Binder mutations against a bacterial DUF4160 domain-containing protein

The target is a DUF4160 domain-containing protein from bacteria.

Target sequence: MPEVCSFYGIKIVFYYRDHLPPHFHAIYGDDEATILIDDLALDDGWLPRRALRLVLEWAAIHQPELAQVWELARAQEPLGRIDPLE

Starting minibinder: MNERHYKWLIMYAEIISDLSKEEADRFLEMMRPVYLKNLKYYLPEEEYKEVEANIDGLPEFVYDFAEEYKRNQ

Folding the sequences together gives this model.
Amino acid sequence: MPEVCSFYGIKIVFYYRDHLPPHFHAIYGDDEATILIDDLALDDGWLPRRALRLVLEWAAIHQPELAQVWELARAQEPLGRIDPLE
Amino acid sequence: MNERHYKWLIMYAEIISDLSKEEADRFLEMMRPVYLKNLKYYLPEEEYKEVEANIDGLPEFVYDFAEEYKRNQ
Repeated sequence: MPEVCSFYGIKIVFYYRDHLPPHFHAIYGDDEATILIDDLALDDGWLPRRALRLVLEWAAIHQPELAQVWELARAQEPLGRIDPLE
Repeated sequence: MNERHYKWLIMYAEIISDLSKEEADRFLEMMRPVYLKNLKYYLPEEEYKEVEANIDGLPEFVYDFAEEYKRNQ
């Protein structure tokens, strides 16, 4: 389960060959949410409000990189890392 | 208002409920490009034009929605 970024206790994770539509997972402690990459909307799961805000702010900055990582994960290629939220 | 647009506004309203005004303003300004892009592809043209006409007041629009949403809960 490759982690591509972490910040403020949040882990950003992609699964290889995951289902459509393109999405990523944000993990904060025992909480996990699935965020759609194209519209940055909560798809499944739940995060505390502060964690969700930080994830959305980060994702808005790195949306092109998230789309690229999704394609790499579909192809089962190395994902690399994305810069964290400052 | 389209159901997907309504869900986005609820999500934003819930996120800003715990934020200072300065924090909420920053979050909403950061999300503006994503919000506009997504609405263009998901809303009927007439609804998109209405939202686009109000974009200069996006933080105020979201704050007004959030207050109304809280009153109706």

All structures and binding outcomes described here are computed, and none has been measured.

Mutant 1. Binder tyrosine 41, which lies in helix 2 and has no lasting contact with the target, changes to lysine. The mutant comes out ahead of the starting design in the prediction. Lys41 forms a salt bridge with target Asp39, so the gain probably comes from placing a flexible, positive side chain within reach of an acidic loop. This mutant becomes the working design.

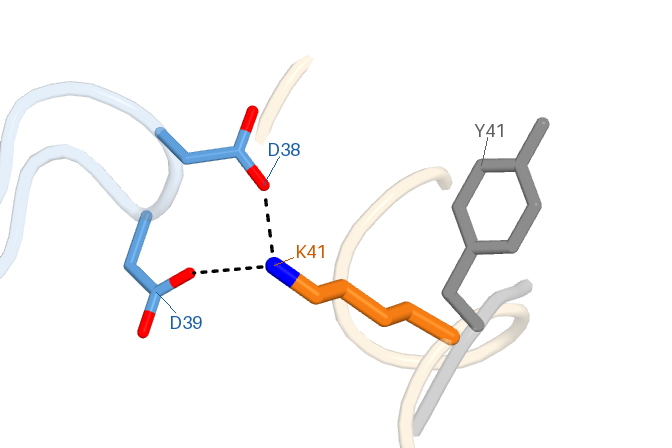
Tyrosine 41 to lysine, with the old side chain in gray, the new one in orange, and target Asp38 and Asp39 in blue. These views use one predicted model apiece and draw its polar contacts as dashes; the text goes by what most predictions agree on, which may be fewer bonds.

Mutant 2. Glutamate 14 to arginine in helix 1 is paired with arginine 26 to isoleucine in helix 2. Glu14 only grazes target Arg49, while Arg26 bridges to target Glu57 and sits near the like charge of target Arg53. The calculation strongly disfavors the pair, and it is dropped. Arg14 rests against target Trp46, and Ile26 makes no regular contact. The lost salt bridge or the added positive charge near Arg49 could be responsible.

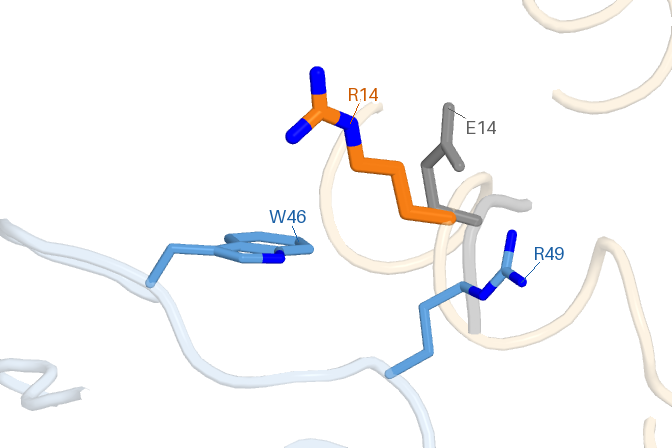
Glutamate 14 to arginine, with target Trp46 and Arg49.

Mutant 3. Valine 34, a helix 2 residue lying against target Leu40, changes to methionine. The modelled interaction gets weaker, so valine stays. Met34 touches target Asp39 as well as Leu40, and binder Met30 reaches target Ile61, but binder Arg26 loses its salt bridge. The longer side chain may shift the helix at a spot better suited to a compact one.

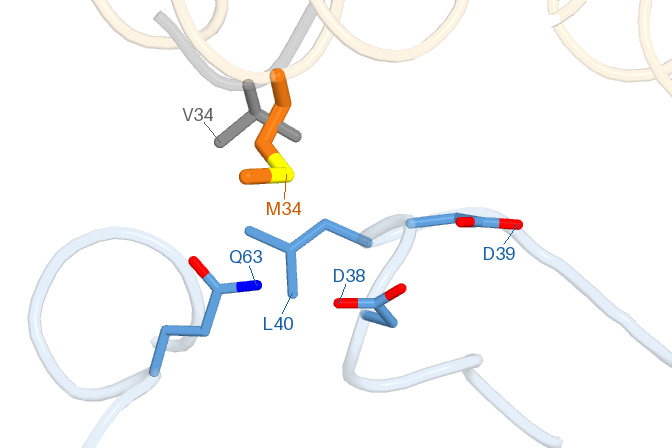
Valine 34 to methionine, with target Asp38, Asp39, Leu40 and Gln63.

Mutant 4. Arginine 26 to glutamate reverses the charge of the binder residue that pairs with target Glu57 beside target Arg53. This mutation is expected to hurt and is not kept. Glu26 finds no stable partner, although binder Met31 now meets target Ala60. Removing the repulsion from Arg53 apparently does not make up for losing the attraction to Glu57.

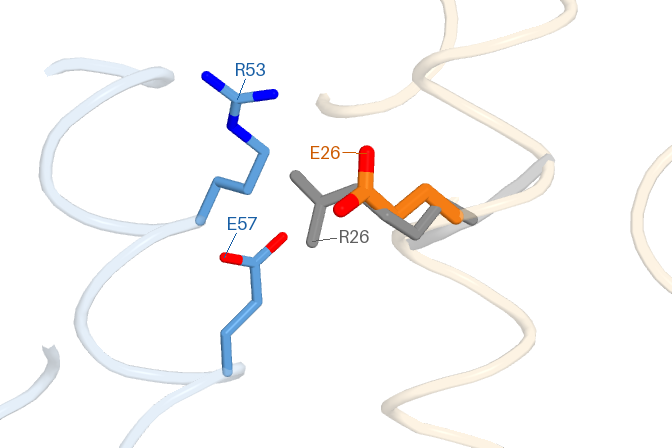
Arginine 26 to glutamate, with target Arg53 and Glu57.

Mutant 5. Isoleucine 15 to valine comes with lysine 41 to isoleucine. Ile15, in helix 1, nestles against target Leu52 and Arg53, and Lys41 pairs with target Asp39. The mutant underperforms in silico and is set aside. Val15 keeps both neighbors, but the salt bridges from binder positions 41 and 26 disappear. Losing the lysine's charge is a likely cause, given mutant 1, though the smaller valine may also fit less snugly.

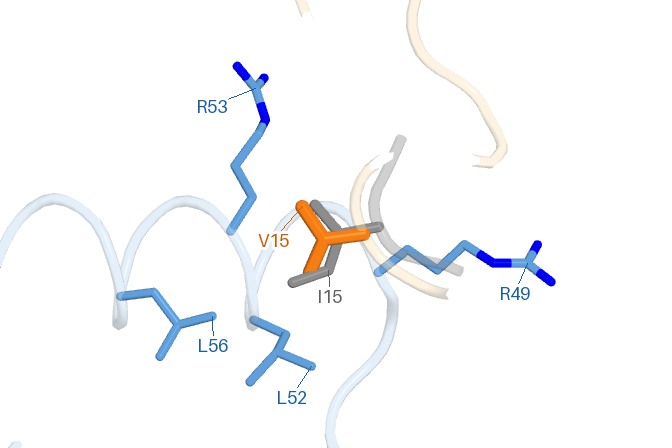
Isoleucine 15 to valine, with target Arg49, Leu52, Arg53 and Leu56.

Mutant 6. Helix 2 receives phenylalanine 27 to asparagine and valine 34 to phenylalanine. Phe27 lies across Arg53, Leu56 and Glu57 on a target helix, and Val34 touches target Leu40. The prediction puts this mutant far behind, and both mutations are discarded. Asn27 retains only a hydrogen bond to Glu57, while Phe34 extends from Leu40 to target Ala60 and Gln63. Uncovering the hydrophobic Leu56 and crowding position 34 are both plausible costs.

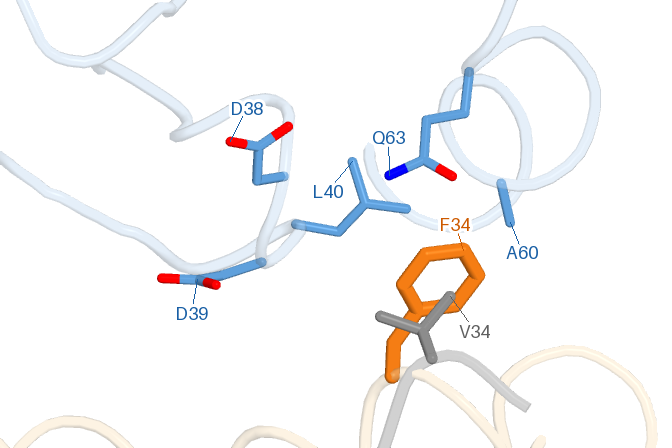
Valine 34 to phenylalanine, with target Asp38, Asp39, Leu40, Ala60 and Gln63.

Mutant 7. Helix 1 receives arginine 4 to isoleucine and tyrosine 12 to valine. In the working design Arg4 just brushes target Asp39, and Tyr12 has no consistent target contact. The pair is favored by the calculation, and both mutations are carried forward. Ile4 settles against target Leu36 and Asp39, while Val12 stays off the interface. Binder Ile15 now reaches target Leu56, and binder Lys41 hydrogen bonds to the backbone of target Asp38, though binder Arg26 loses its salt bridge. Closer nonpolar packing may explain the gain, but neither mutation can be credited alone.

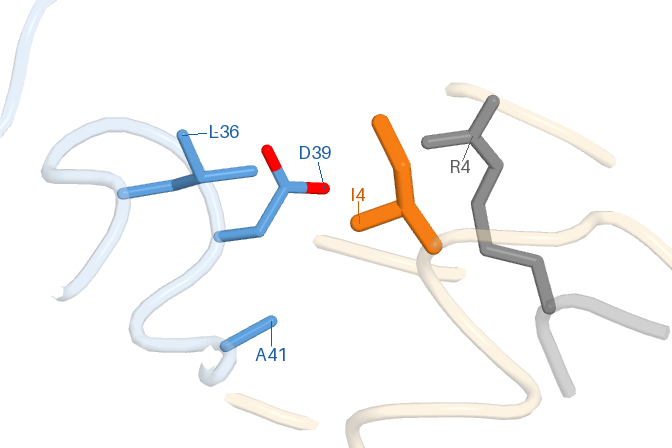
Arginine 4 to isoleucine, with target Leu36, Asp39 and Ala41.

Mutant 8. Methionine 11 to serine is combined with phenylalanine 27 to tyrosine. Met11 projects from helix 1 among target Ala41, Leu42, Leu52 and Leu56, and Phe27 covers target Arg53, Leu56 and Glu57. The modelled interaction gets much weaker, leaving the working design as it is. Ser11 hardly reaches Leu52 and Leu56, and Tyr27 loses Leu56. Both more polar residues withdraw from the same hydrophobic patch, which probably outweighs a new salt bridge between binder Lys7 and target Asp43.

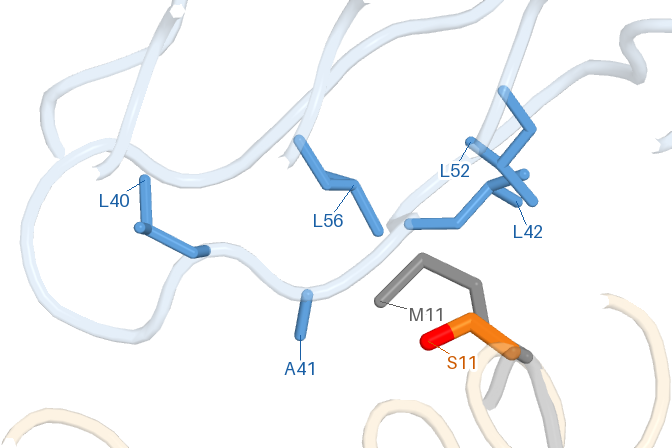
Methionine 11 to serine, with target Leu40, Ala41, Leu42, Leu52 and Leu56.

Mutant 9. Isoleucine 4, in contact with target Leu36 and Asp39, changes to lysine. The calculation disfavors this mutation, and isoleucine is retained. Despite its positive charge, Lys4 forms no lasting pair with Asp39. Farther along the helix, binder Glu14 loses a salt bridge to target Arg49 and binder Ile15 leaves target Leu56, suggesting that isoleucine seats helix 1 better than lysine does.

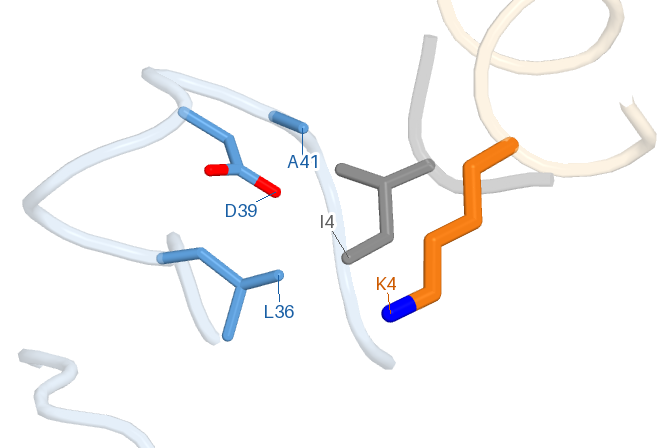
Isoleucine 4 to lysine, with target Leu36, Asp39 and Ala41.

Mutant 10. Lysine 41 to glutamate and tyrosine 42 to valine alter neighbors in helix 2. Lys41 engages the backbone of target Asp38 and the charge of target Asp39, and Tyr42 hydrogen bonds to Asp39. The mutant comes out behind in the prediction and is not adopted. Neither new residue holds on to the target, and binder Asn38 loses its hydrogen bond to the Asp39 backbone. The acidic loop probably repels glutamate, and valine has no hydroxyl to offer it.

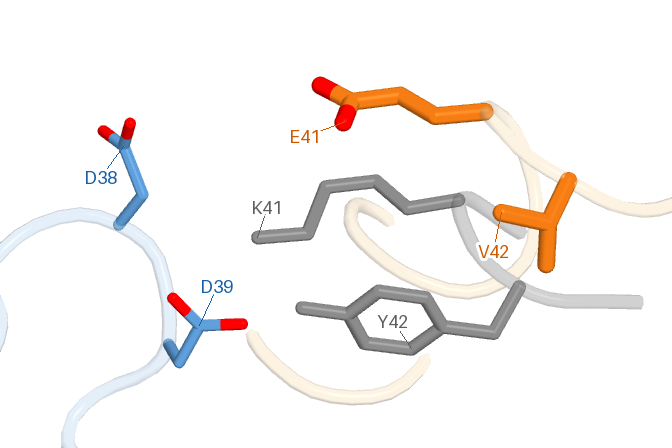
Lysine 41 to glutamate and tyrosine 42 to valine, with target Asp38 and Asp39.

Mutant 11. Tryptophan 8 to valine accompanies valine 34 to phenylalanine. Trp8, in helix 1, leans on target Ala41, and Val34 on the adjacent Leu40. Together the mutations are expected to hurt substantially, so neither is kept. Val8 still touches Ala41, and Phe34 spreads over target Asp39, Leu40, Ala60 and Gln63, but binder Ile4 loses its contacts and binder Met11 leaves Ala41. Removing bulk from one helix while adding it to the other may tilt the binder.

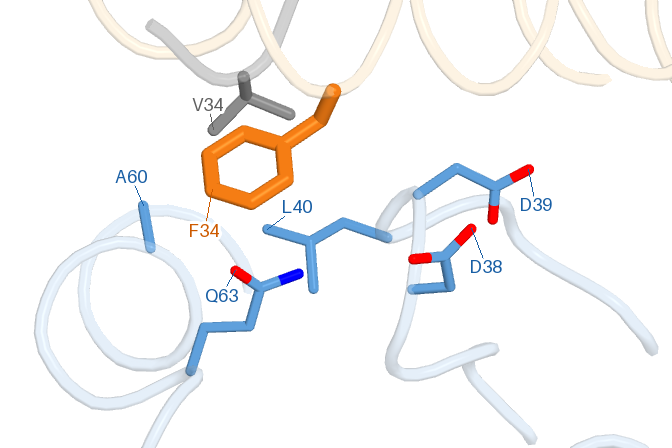
Valine 34 to phenylalanine, with target Asp38, Asp39, Leu40, Ala60 and Gln63.

Mutant 12. Tyrosine 42 to lysine replaces a hydrogen-bonding partner of target Asp39. In silico the mutant underperforms, and tyrosine remains. Lys42 makes no persistent contact, and binder Asn38 trades Asp39 for the backbone of target Asp38, which binder Lys41 releases. The substitution favored at position 41 thus does not transfer next door, presumably because the neighboring side chain points in a different direction around the helix.

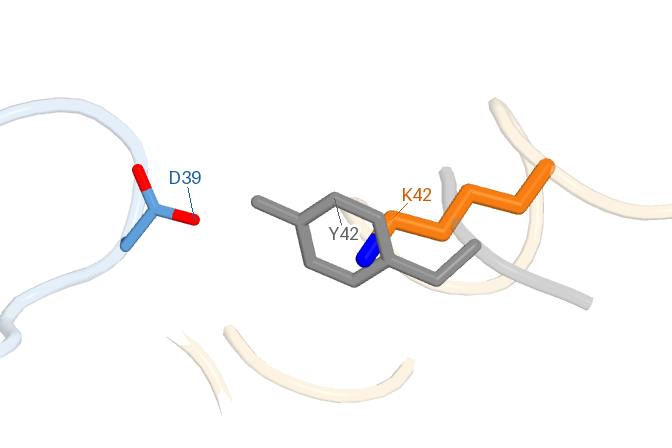
Tyrosine 42 to lysine, with target Asp39.

Mutant 13. Glutamate 14 to lysine is joined by isoleucine 15 to methionine. Glu14 touches target Trp46 and holds target Arg49 through a salt bridge and a backbone hydrogen bond, while Ile15 meets target Leu52, Arg53 and Leu56. The modelled interaction weakens, and the working design stands. Lys14 keeps everything but the salt bridge, Met15 misses Leu56, and binder Met11, Leu19 and Phe27 each lose some packing along the target helix. Charge reversal and altered shape could both contribute.

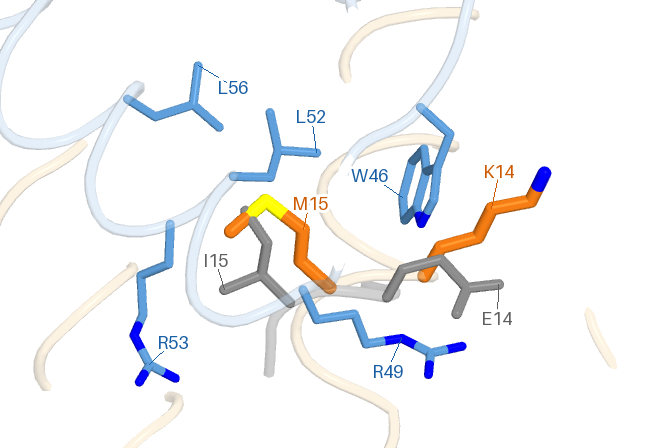
Isoleucine 15 to methionine and glutamate 14 to lysine, with target Trp46, Arg49, Leu52, Arg53 and Leu56.

Mutant 14. Isoleucine 4 to arginine and lysine 41 to tyrosine restore two starting residues. Ile4 touches target Leu36 and Asp39, and Lys41 engages target Asp38 and Asp39. This combination is heavily disfavored by the calculation and is dropped. Arg4 touches Leu36 and forms a salt bridge with Asp39, but Tyr41 disengages, and helix 1 loses contacts with target Arg49 and Leu56. A positive charge at position 4 seems to be no substitute for one at 41.

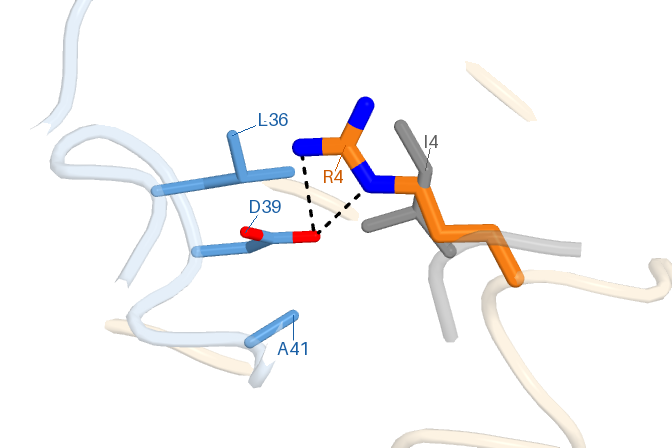
Isoleucine 4 to arginine, with target Leu36, Asp39 and Ala41.

Mutant 15. Histidine 5 to isoleucine in helix 1 is paired with leucine 58 to phenylalanine in helix 4. Neither original residue has a regular target contact. The mutant outperforms the working design in silico and replaces it. The new residues also stay off the target. Binder Met30 gains contact with target Ile61 and binder Tyr42 lies closer against target Asp39, while binder Ile4 loses its contacts and binder Glu14 its salt bridge. These mixed changes do not explain the gain, which may arise within the binder's own fold.

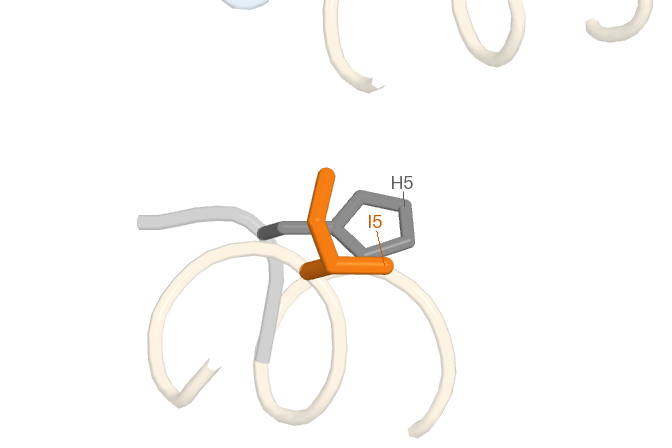
Histidine 5 to isoleucine, with no target residue near enough to draw.

Mutant 16. Serine 17 to aspartate comes with phenylalanine 27 to leucine. Ser17, in helix 1, hydrogen bonds to target Arg49, and Phe27 spans target Arg53, Leu56 and Glu57. The mutant falls far behind in the prediction and is set aside. Asp17 makes a salt bridge with Arg49, but Leu27 reaches only Glu57, and binder Met30 leaves target Ile61. Loss of the broad aromatic ring is the likelier cause, although no mutant changes position 27 alone.

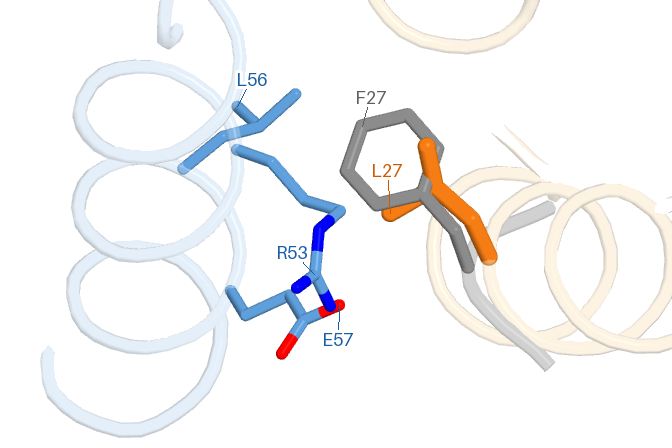
Phenylalanine 27 to leucine, with target Arg53, Leu56 and Glu57.

Mutant 17. Binder asparagine 38, a helix 2 residue that touches target Asp39 and hydrogen bonds to its backbone, changes to tyrosine. The modelled interaction becomes far weaker, so asparagine stays. Tyr38 still touches Asp39 but lacks the hydrogen bond, and binder Tyr42 loses its hold on Asp39 altogether. The large ring probably disrupts a closely fitted set of polar contacts.

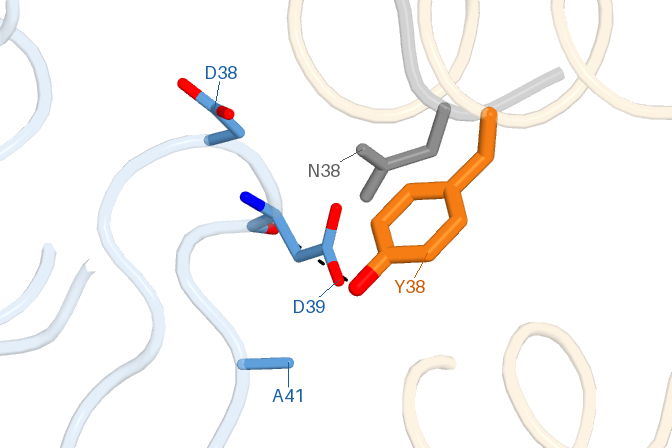
Asparagine 38 to tyrosine, with target Asp38, Asp39 and Ala41.

The best design overall is mutant 15, which comes out far ahead of the start in the prediction and has a confidently modelled interface. It carries arginine 4 to isoleucine, histidine 5 to isoleucine, tyrosine 12 to valine, tyrosine 41 to lysine and leucine 58 to phenylalanine.

Final sequence: MNEIIYKWLIMVAEIISDLSKEEADRFLEMMRPVYLKNLKKYLPEEEYKEVEANIDGFPEFVYDFAEEYKRNQ

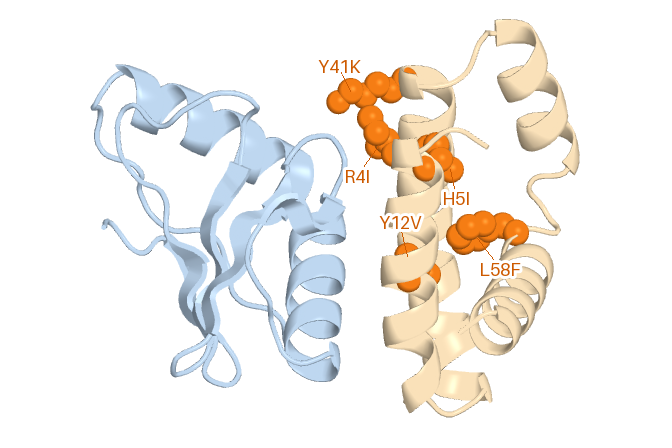
The final complex, with the target in pale blue, the binder in pale orange and the side chains that differ from the start as orange spheres.

The predictions favor a binder that covers the target's hydrophobic patch around Leu40, Leu52 and Leu56 with well-fitted nonpolar side chains: methionine at 11, isoleucine at 15, phenylalanine at 27 and a compact valine at 34, with Trp8 beside target Ala41. At the target's acidic Asp38 and Asp39 loop, they favor a positive lysine at binder position 41 and the hydrogen-bond donors Asn38 and Tyr42. On the basic side, binder Glu14, Ser17 and Asp18 offer acidic or polar partners to target Arg49. Isoleucine is preferred to lysine at position 4, although its contacts do not persist in the final model.

Single mutations argue against methionine at 34, tyrosine at 38, lysine at 42 and glutamate at 26. Paired mutations, which assign cause less firmly, argue against shrinking positions 8 or 11, replacing Ile15 or Phe27, making position 14 positive, or making position 41 acidic. The calculation tends to disfavor a new salt bridge at the edge when it comes with less coverage of target Leu56.